Engineer: The target is a DUF1904 domain-containing protein: MPFIRFKGFTGPQLEEVVPRITEQFALITNIPRERMKAERHDVQALTPSPASVEILMFQRDQEIHNRIASSMQAILEEADLPDVHIFFNILSPALYYKQGKPLTDYRLD

The starting design is an antibody Fv: VH: EVQLVQSGAEVKKPGSSVKVSCKASGYSFTFKFMHWVRQAPGQGLEWIGEILTSNGITKYNQKFKDRATLTVDKSTSTAYMELSSLRSEDTAVYYCARLPFFLAAAGKHVWGQGTLVTVSS VL: DIQMTQSPSSVSASVGDRVTITCKASQSISKALAWYQQKPGKSPKLLIYKTGNLASGVPSRFSDSGSGTDFTLTISSLQPEDFATYFCQQYDILPYTFGGGTKVEIK

Co-folded model of the target and the binder:
């Protein structure tokens, strides 16, 4: 169910990096690649600000989050995008709804 | 200035293992992908795998998955490729390489000089 | 895995000739193709990547074209230093895969 939201990127930049990012994310988390929701969000910066990647997912061990961020950083650096800020918004399965029911009712993972 | 310097040639017997080193200099070693590629005599190139130097995560060509092990030592800026259960068809030159294909970074390709591994009985 | 079929396997040509090498991918790789030059006893050298992007220091006599599955490397006027083997490589999907190579011999 992860959502990966890219802010401050161009379409061509993301066409290059998203395939590698989602591949590494899937490898690290053992989540099927097709469950990842990579999105480009068009933003207007009102103050000088870096591009960012916001990752919405359920809590994992800290090591898993560190590996995701480290892999993403390396991919972005290879694409000559070293000043991208990466952060997680941790969701609760009890507050994530599909078809009006929280995921805790679906017995997931 | 950016260099990948590999360990010297090796002669190995079938069934043994080899570990090739690749020392990087002239750039920041961490947060980079290091690739390993081999070339049998008179043959084309074959990708073995990649390792992320910051966290050690690897991806292997399925052909080598059970026999190849990629590692890094960040303190010495050195990557390693180990190939086990050697056979005569593993005789090849083994390369480490930086292979960034993104438009902004593709000019940063660097290949090691190659390490000849000869497997003979 | 994406198979890369390269032809011809060898070419004999004279200085000043136009040389064309082709590479076919078993499935679409868009423009995610690179060309390498390799001289005997040396590491591969990147010539071109992402179709049309010459690597730094590569002479303008080298060019490529293609998208999808069919790709071409052209040397417009062969020079003595162009004696080498040339490889294509796809980088769209891991594992990276290479063409079988084309040996260019200068008469």
């Amino acid at each position: 169910m992860p959502f990966i939201r890219f802010k401050g990127f161009t379409g061509p930049q993301l066409e290059e990096v998203v395939p590698r990012i989602t591949e590494q994310f899937a490898l690290i988390t053992n989540i099927p690649r097709e469950r990842m929701k990579a999105e480009r969000h068009d933003v207007q910066a009102l103050t000088p600000s870096p591009a960012s990647v916001e990752i919405l997912m359920f809590q994992r061990d800290q090591e898993i989050h560190n590996r995701i961020a480290s892999s993403m950083q390396a991919i972005l650096e290879e694409a000559d995008l070293p000043d991208v800020h990466i952060f997680f918004n941790i969701l609760s399965p009890a507050l994530y709804y599909k078809q009006g029911k929280p995921l805790t009712d679906y017995r997931l993972d | 200035e950016v260099q990948l310097v590999q360990s010297g040639a090796e002669v190995k017997k079938p069934g043994s293992s080899v570990k090739v080193s690749c020392k990087a200099s002239g750039y920041s070693f961490t947060f980079k992908f290091m690739h390993w590629v081999r070339q049998a005599p008179g043959q084309g190139l074959e990708w073995i795998g990649e390792i992320l130097t910051s966290n050690g995560i690897t991806k292997y060509n399925q052909k080598f998955k059970d026999r190849a092990t990629l590692t890094v030592d960040k303190s010495t800026s050195t990557a390693y490729m180990e190939l086990s259960s050697l056979r005569s068809e593993d005789t090849a030159v083994y390369y480490c390489a930086r292979l960034p294909f993104f438009l902004a970074a593709a000019g940063k390709h660097v290949w090691g000089q190659g390490t000849l591994v000869t497997v003979s009985s | 895995d994406i198979q890369m079929t390269q032809s011809p396997s060898s070419v004999s040509a004279s200085v000043g000739d136009r040389v064309t090498i082709t590479c076919k991918a078993s499935q679409s790789i868009s423009k995610a193709l690179a060309w390498y030059q390799q001289k005997p006893g040396k590491s591969p050298k990147l010539l071109i990547y992402k179709t049309g992007n010459l690597a730094s220091g590569v002479p303008s006599r080298f060019s490529d074209s293609g998208s999808g599955t069919d790709f071409t490397l052209t040397i417009s006027s062969l020079q003595p230093e162009d004696f080498a083997t040339y490889f294509c490589q796809q980088y769209d999907i891991l594992p990276y895969t290479f063409g079988g190579g084309t040996k260019v011999e200068i008469k």

With each chain numbered sequentially, how does the antibody sit?

Analyst: Mostly against the target's helices. Every structure and effect on binding here comes from computation, not experiment. Heavy-chain Phe31, Phe33, Leu52 and Ile57 lie along the target's stretch from Arg67 to Glu78, while heavy-chain Phe102 reaches from target Glu16 and Val17 across to Ile75, Glu78 and Ala79. Heavy-chain Lys32, Glu50 and Arg98 form salt bridges with target Glu77, Arg20 and Glu78, respectively. Light-chain Lys50 pairs with target Glu16, and light-chain Leu94 touches target Glu23.

Engineer: What happens with asparagine in place of heavy-chain Phe31, which rests on target Ser70, Gln73 and Ala74?

Analyst: The mutant scores below the start, which remains the working design. It has no reliable pose, but a small polar amide probably covers this helix surface less well than the ring.

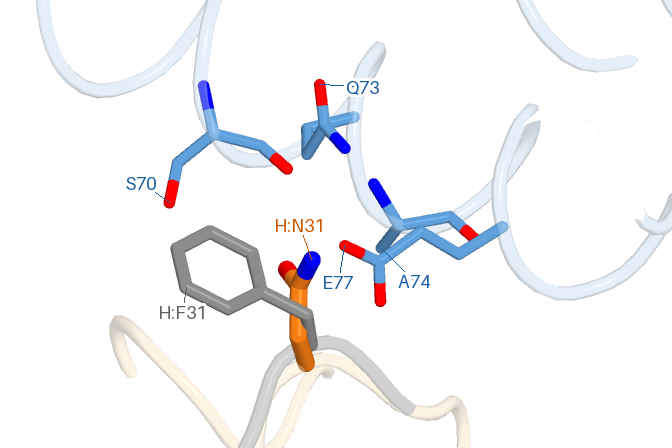
Asparagine in place of heavy-chain Phe31 near target Ser70, Gln73, Ala74 and Glu77, with the old side chain gray, the new one orange and target residues blue. Here and below, any dashes link polar atoms that lie close in one sampled model; a bond that most other predictions lack is treated as absent in the text.

Engineer: And serine in place of heavy-chain Ala105, which only grazes target Glu78?

Analyst: Predicted affinity rises, and Ser105 joins the working design. It hydrogen-bonds to the backbone of target Glu78, so the hydroxyl likely anchors the loop while adding little bulk. Heavy-chain Phe33 also gains contact with target Arg20, while heavy-chain Ala104 leaves target Asp80.

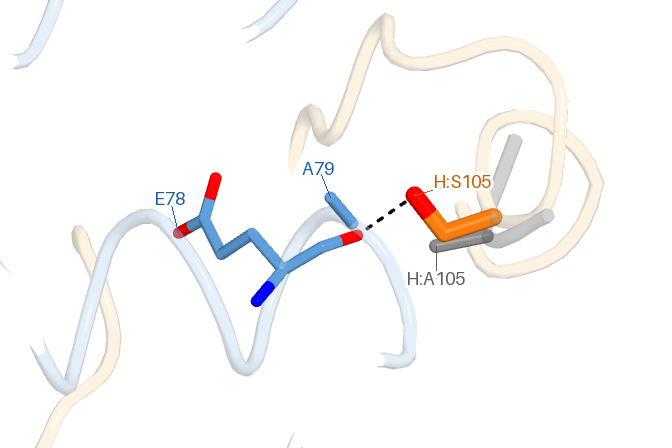
Serine in place of heavy-chain Ala105, beside target Glu78 and Ala79.

Engineer: What about lysine in place of heavy-chain Phe31 with alanine in place of heavy-chain Ile57? The ring covers target Ser70, Gln73 and Ala74, and the isoleucine meets target Ile28 and Arg67.

Analyst: This is a far poorer predicted binder than the working design, and its placement is uncertain. Both mutations plausibly remove nonpolar packing, but their shares can't be separated.

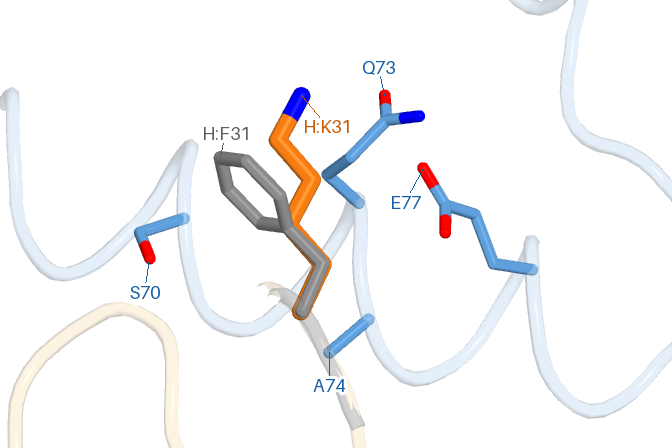
Lysine in place of heavy-chain Phe31, overlaid on the earlier pose near target Ser70, Gln73, Ala74 and Glu77.

Engineer: With Ser105 present, how does asparagine in place of heavy-chain Phe31 fare on that same patch?

Analyst: It scores far below the working design, with no dependable pose. The serine apparently doesn't make up for the missing ring.

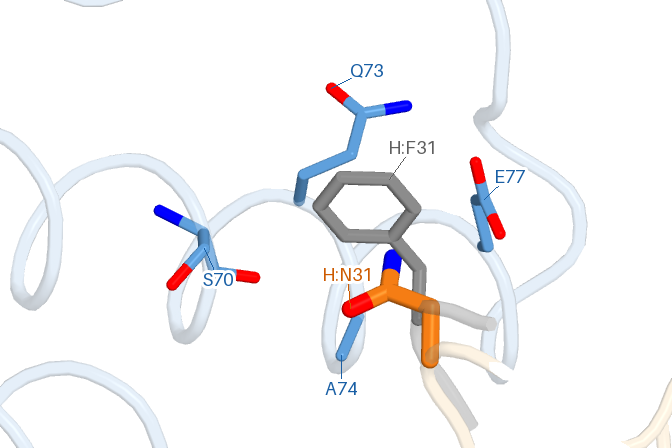
Asparagine in place of heavy-chain Phe31, by target Ser70, Gln73, Ala74 and Glu77.

Engineer: And proline in place of heavy-chain Leu103, whose backbone hydrogen-bonds to target Glu16?

Analyst: Predicted affinity falls sharply, and the geometry is unresolved. Proline has no backbone amide hydrogen and restricts the chain's shape, either of which could disrupt that bond.

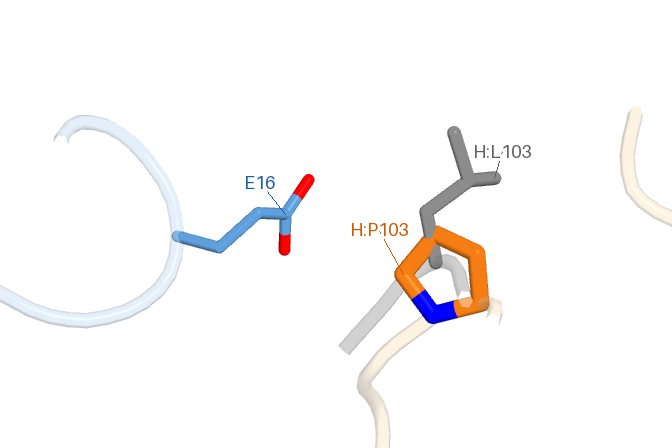
Proline in place of heavy-chain Leu103, beside target Glu16.

Engineer: What does serine in place of heavy-chain Phe102 do? That ring contacts target Glu16, Val17, Ile75, Glu78 and Ala79.

Analyst: The mutant scores far below the working design and can't be placed with confidence. Serine is probably too small and polar to fill this partly hydrophobic space between helices.

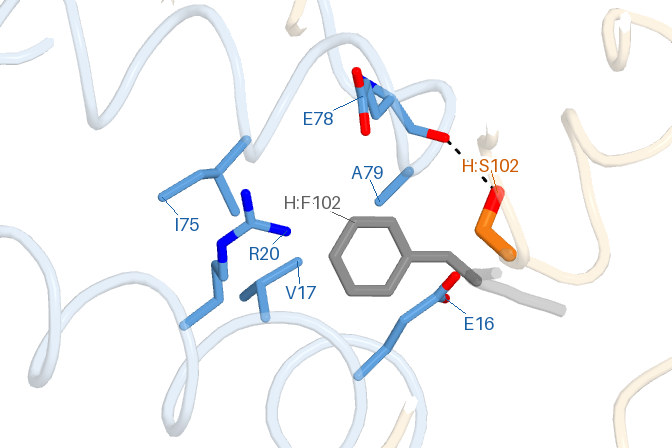
Serine in place of heavy-chain Phe102, among target Glu16, Val17, Arg20, Ile75, Glu78 and Ala79.

Engineer: How about tyrosine in place of heavy-chain Phe33, which lies against target Arg20, Gln24, Ile75 and Glu78, with a backbone hydrogen bond to that glutamate?

Analyst: It is a much poorer predicted binder. No trustworthy pose emerges, but the only addition is a hydroxyl, suggesting that the site lacks either room or a partner for it.

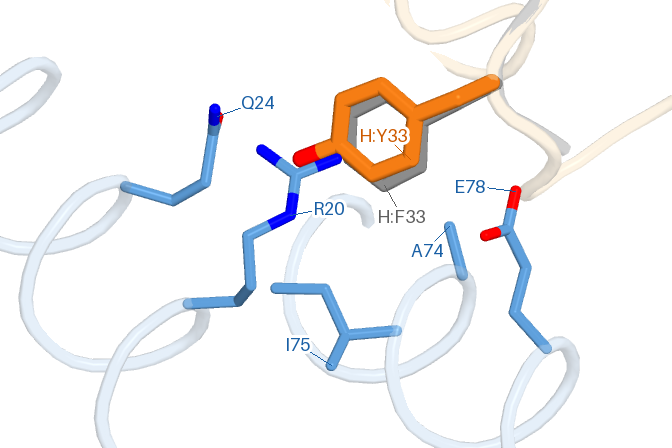
Tyrosine in place of heavy-chain Phe33, overlaid on the earlier pose among target Arg20, Gln24, Ala74, Ile75 and Glu78.

Engineer: And isoleucine in place of heavy-chain Phe102, the ring reaching target Val17 and Ile75?

Analyst: Predicted affinity falls steeply, leaving no clear pose. Hydrophobicity alone seems insufficient, perhaps because a shorter, branched side chain can't span the site as a flat ring does.

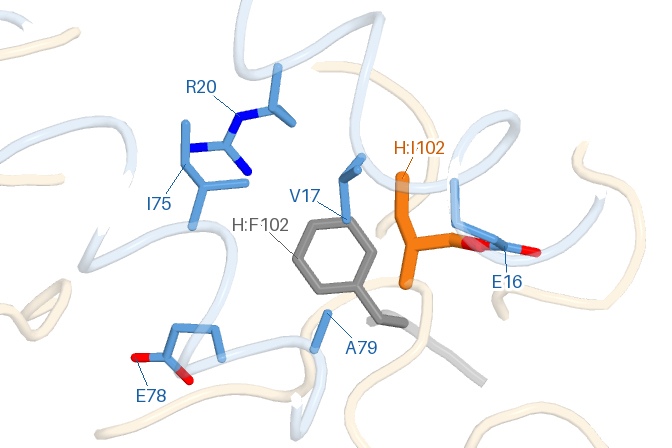
Isoleucine in place of heavy-chain Phe102, among target Glu16, Val17, Arg20, Ile75, Glu78 and Ala79.

Engineer: What about leucine in place of heavy-chain Asn55, which touches target Ser70 and hydrogen-bonds to Ser71?

Analyst: That scores above the working design and is carried forward. Leu55 lies against target Asn66, Arg67 and Ser70, and this broader packing may outweigh the lost hydrogen bond. Other contacts shift too: heavy-chain Phe33 trades target Gln24 for Ala74, heavy-chain Leu52 trades target Ala74 for Ser70, heavy-chain Ile57 leaves target Ile28, and heavy-chain Leu103 settles against target Glu16.

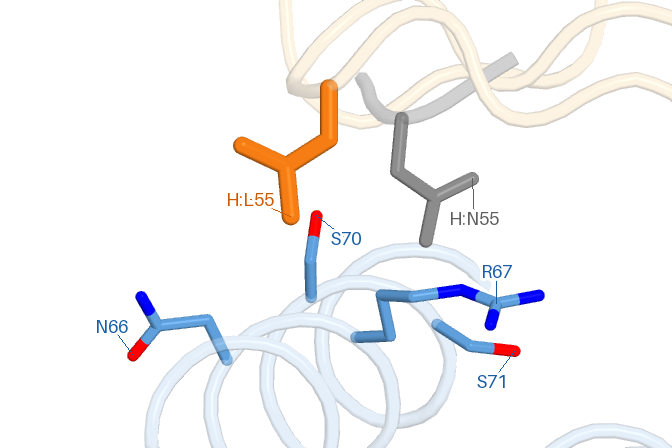
Leucine in place of heavy-chain Asn55, near target Asn66, Arg67, Ser70 and Ser71.

Engineer: And glycine in place of heavy-chain Phe101 with tyrosine in place of heavy-chain Leu103? The phenylalanine just brushes target Glu16, while the leucine has both packing and a backbone hydrogen bond there.

Analyst: Together they make a far poorer predicted binder, with no settled pose. Glycine might loosen the loop, or tyrosine might crowd it, but neither mutation is isolated.

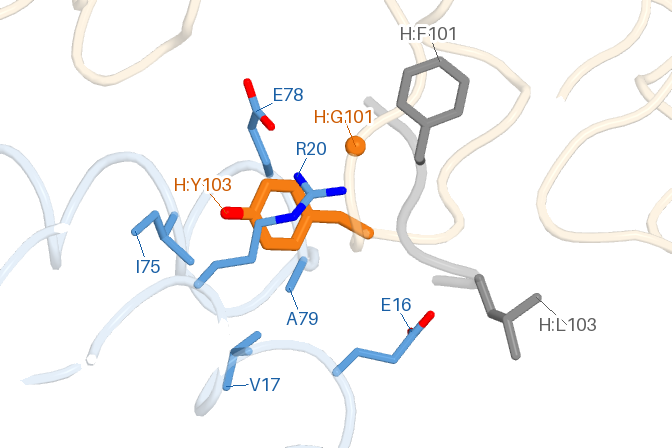
Glycine and tyrosine in place of heavy-chain Phe101 and Leu103, overlaid on the earlier pose near target Glu16, Val17, Arg20, Ile75, Glu78 and Ala79.

Engineer: What of asparagine in place of heavy-chain Phe31 with glutamine in place of heavy-chain Leu103? The ring still covers target Ser70, Gln73 and Ala74, and the leucine meets target Glu16.

Analyst: Predicted affinity is about unchanged, so the working design stays. Asn31 touches target Ala74 and hydrogen-bonds to Glu77, while Gln103 keeps the backbone bond to target Glu16. Heavy-chain Phe33 regains target Gln24, and light-chain Leu94 gains packing and a backbone hydrogen bond with target Glu23. These contacts may offset the lost ring, though it is unclear whether heavy-chain Gln103, Leu55 or both make asparagine tolerable here.

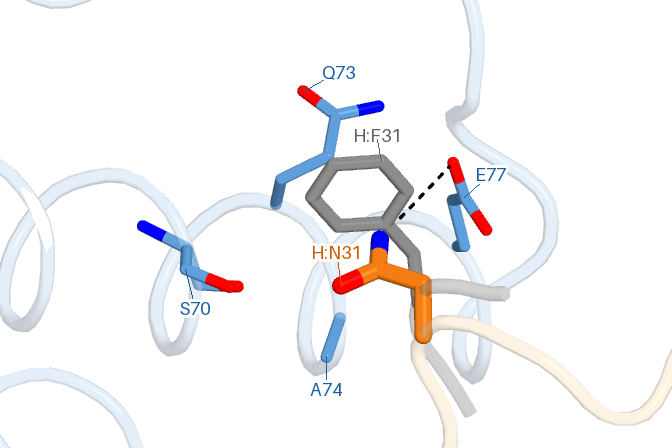
Asparagine in place of heavy-chain Phe31, near target Ser70, Gln73, Ala74 and Glu77.

Engineer: And histidine in place of heavy-chain Leu55, which sits against target Asn66, Arg67 and Ser70?

Analyst: It scores roughly level with the working design, so leucine stays. His55 contacts target Arg67 and Ser70 and hydrogen-bonds to the latter, plausibly an even trade for the lost Asn66 contact. Heavy-chain Phe33 and Ile57 regain target Gln24 and Ile28, respectively.

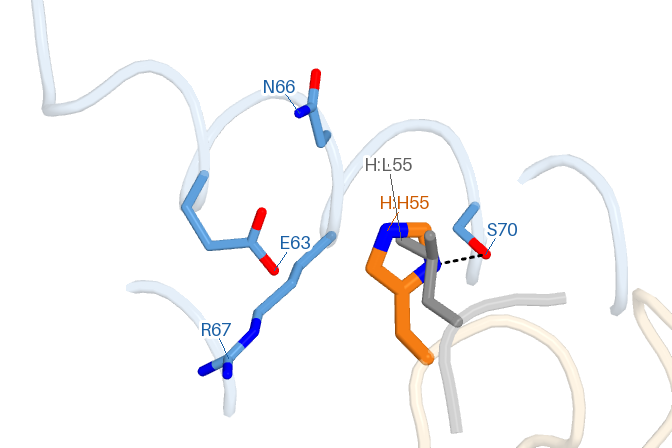
Histidine in place of heavy-chain Leu55, near target Glu63, Asn66, Arg67 and Ser70.

Engineer: How about glutamate in place of heavy-chain Phe31, the ring over target Ser70, Gln73 and Ala74?

Analyst: Predicted affinity falls a long way, and the pose is uncertain. Besides sacrificing packing, glutamate may be repelled by nearby target Glu77.

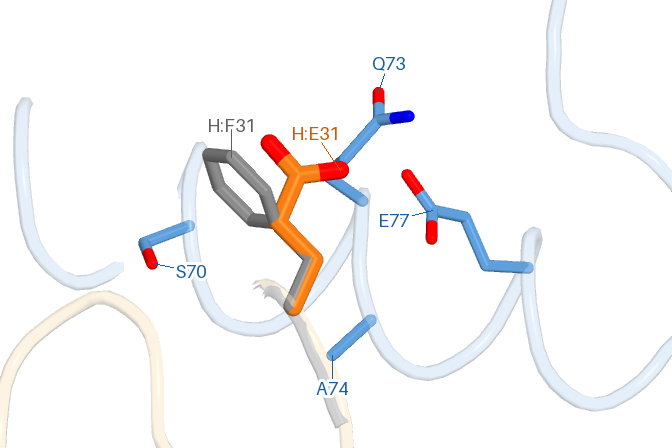
Glutamate in place of heavy-chain Phe31, overlaid on the earlier pose near target Ser70, Gln73, Ala74 and Glu77.

Engineer: And asparagine in place of heavy-chain Phe102, which now touches target Glu16, Val17, Arg20, Glu78 and Ala79?

Analyst: This mutant is a poorer predicted binder. Asn102 hydrogen-bonds to both the backbone and side chain of target Glu16, but keeps packing only with Ala79. The new bonds apparently don't repay the loss of the ring's broad contact.

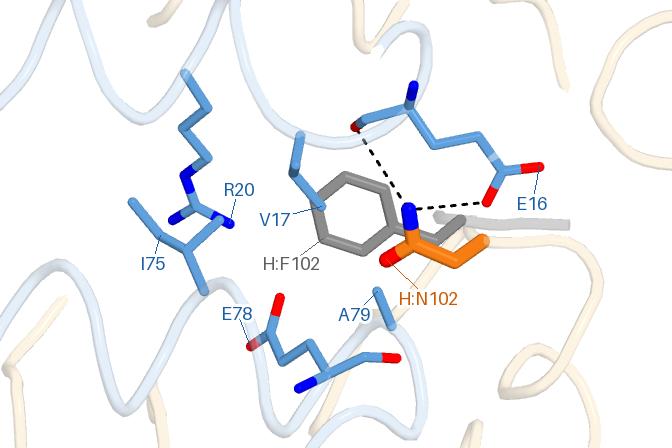
Asparagine in place of heavy-chain Phe102, among target Glu16, Val17, Arg20, Ile75, Glu78 and Ala79.

Engineer: What about histidine in place of heavy-chain Leu55 with leucine in place of heavy-chain Pro100? Leu55 meets target Asn66, Arg67 and Ser70, while the proline hardly reaches target Glu78.

Analyst: The pair scores far above the working design, and both mutations are kept. His55 touches and hydrogen-bonds to target Ser70, and Leu100 presses against target Glu78. Heavy-chain Phe33, Ala104 and Ser105 gain packing with target Gln24, Ala79 and Glu78, respectively. Since histidine alone makes little difference, Leu100 probably drives the gain, by itself or with His55, perhaps by letting its loop fit more closely around the helix end.

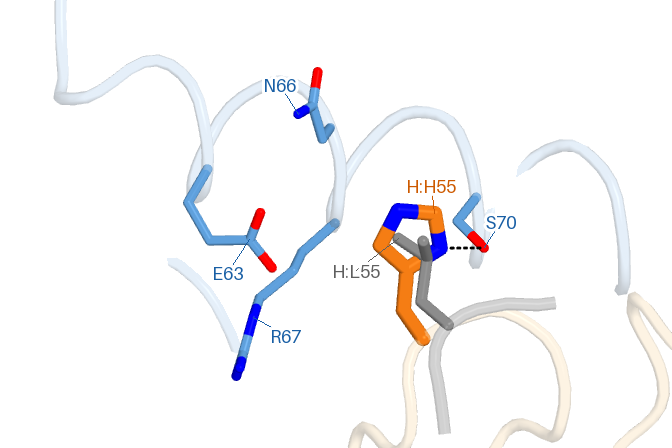
Histidine in place of heavy-chain Leu55, beside target Glu63, Asn66, Arg67 and Ser70.

Engineer: And tyrosine in place of heavy-chain Leu52, which rests on target Ser70 and Ser71?

Analyst: It scores far below the new working design, without a credible pose. The ring may be too bulky so close to the helix.

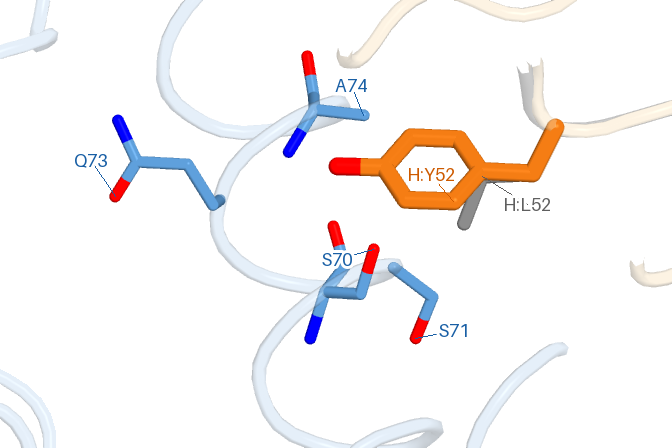
Tyrosine in place of heavy-chain Leu52, overlaid on the earlier pose near target Ser70, Ser71, Gln73 and Ala74.

Engineer: In this background, what does serine in place of heavy-chain Phe102 do? The ring contacts target Glu16, Val17, Ile75, Glu78 and Ala79.

Analyst: Predicted affinity again falls sharply, with no reliable placement. Even with its added contacts, the loop seems to depend on that ring.

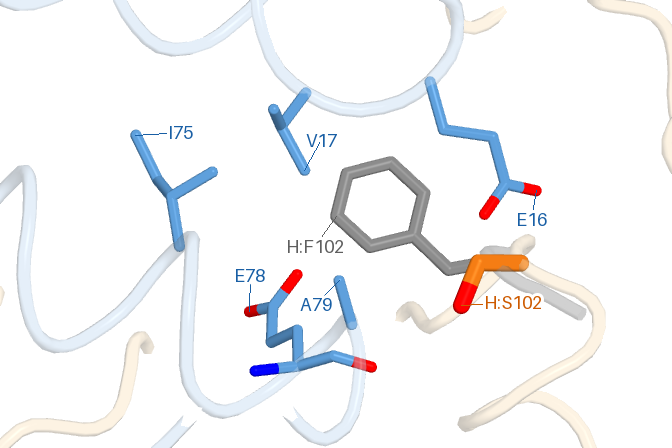
Serine in place of heavy-chain Phe102, overlaid on the earlier pose among target Glu16, Val17, Ile75, Glu78 and Ala79.

Engineer: And histidine in place of heavy-chain Phe102, at that same site, with lysine in place of heavy-chain Ala104, which touches target Ala79?

Analyst: The result is a far poorer predicted binder. His102 hydrogen-bonds to target Glu16 and contacts Glu78, Ala79 and Asp80, while Lys104 has packing and a backbone hydrogen bond with target Asp80. Gains elsewhere include a salt bridge from heavy-chain Lys59 to target Glu23. However, His102 misses target Val17 and Ile75, heavy-chain Phe31 loses target Gln73 and Ala74, and heavy-chain Phe33 loses target Gln24. Lost packing likely outweighs the polar gains, though neither mutation can be blamed alone.

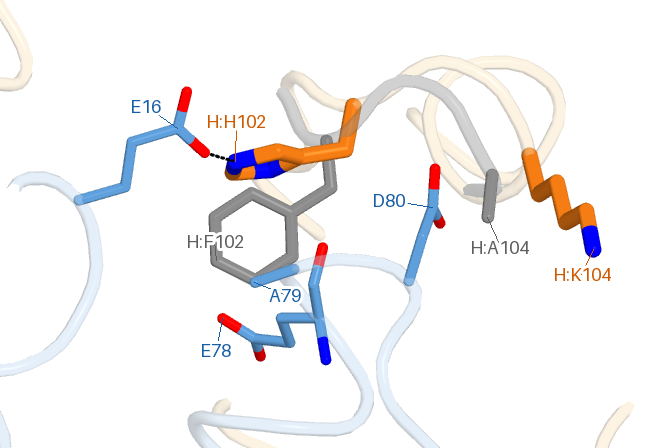
Histidine and lysine in place of heavy-chain Phe102 and Ala104, with the old binder overlaid on the new pose near target Glu16, Glu78, Ala79 and Asp80.

Engineer: Which design ranks best overall?

Analyst: The one whose heavy chain has histidine in place of Asn55, leucine in place of Pro100 and serine in place of Ala105. It scores far above the start, with a confidently predicted interface. Its sequence is: VH: EVQLVQSGAEVKKPGSSVKVSCKASGYSFTFKFMHWVRQAPGQGLEWIGEILTSHGITKYNQKFKDRATLTVDKSTSTAYMELSSLRSEDTAVYYCARLLFFLASAGKHVWGQGTLVTVSS VL: DIQMTQSPSSVSASVGDRVTITCKASQSISKALAWYQQKPGKSPKLLIYKTGNLASGVPSRFSDSGSGTDFTLTISSLQPEDFATYFCQQYDILPYTFGGGTKVEIK

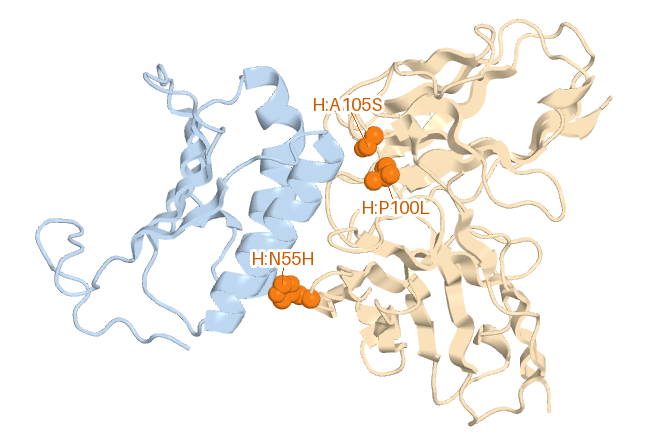
The whole final complex, with the target pale blue, the binder pale orange and side chains that differ from the start as orange spheres.

Engineer: So what does this target want from a binder?

Analyst: The predictions favor close packing on its helices, with polar contacts alongside. On the heavy chain, that means phenylalanine at 102, reaching target Val17 and Ile75, phenylalanine at 33 and leucine at 52. Phenylalanine is also the safest choice at 31, where asparagine is tolerated in only one combination. Heavy-chain Leu100 and Ser105 suit target Glu78, offering nonpolar contact and a small hydrogen-bonding group, while heavy-chain position 55 takes leucine or histidine against target Ser70. Salt bridges from heavy-chain Lys32 and Glu50 and light-chain Lys50 persist, though no mutant tests them.

On the heavy chain, the predictions argue against smaller or polar residues at 102, tyrosine at 33 or 52, glutamate at 31 and proline at 103. They favor a new hydrogen bond when the main aromatic packing stays intact.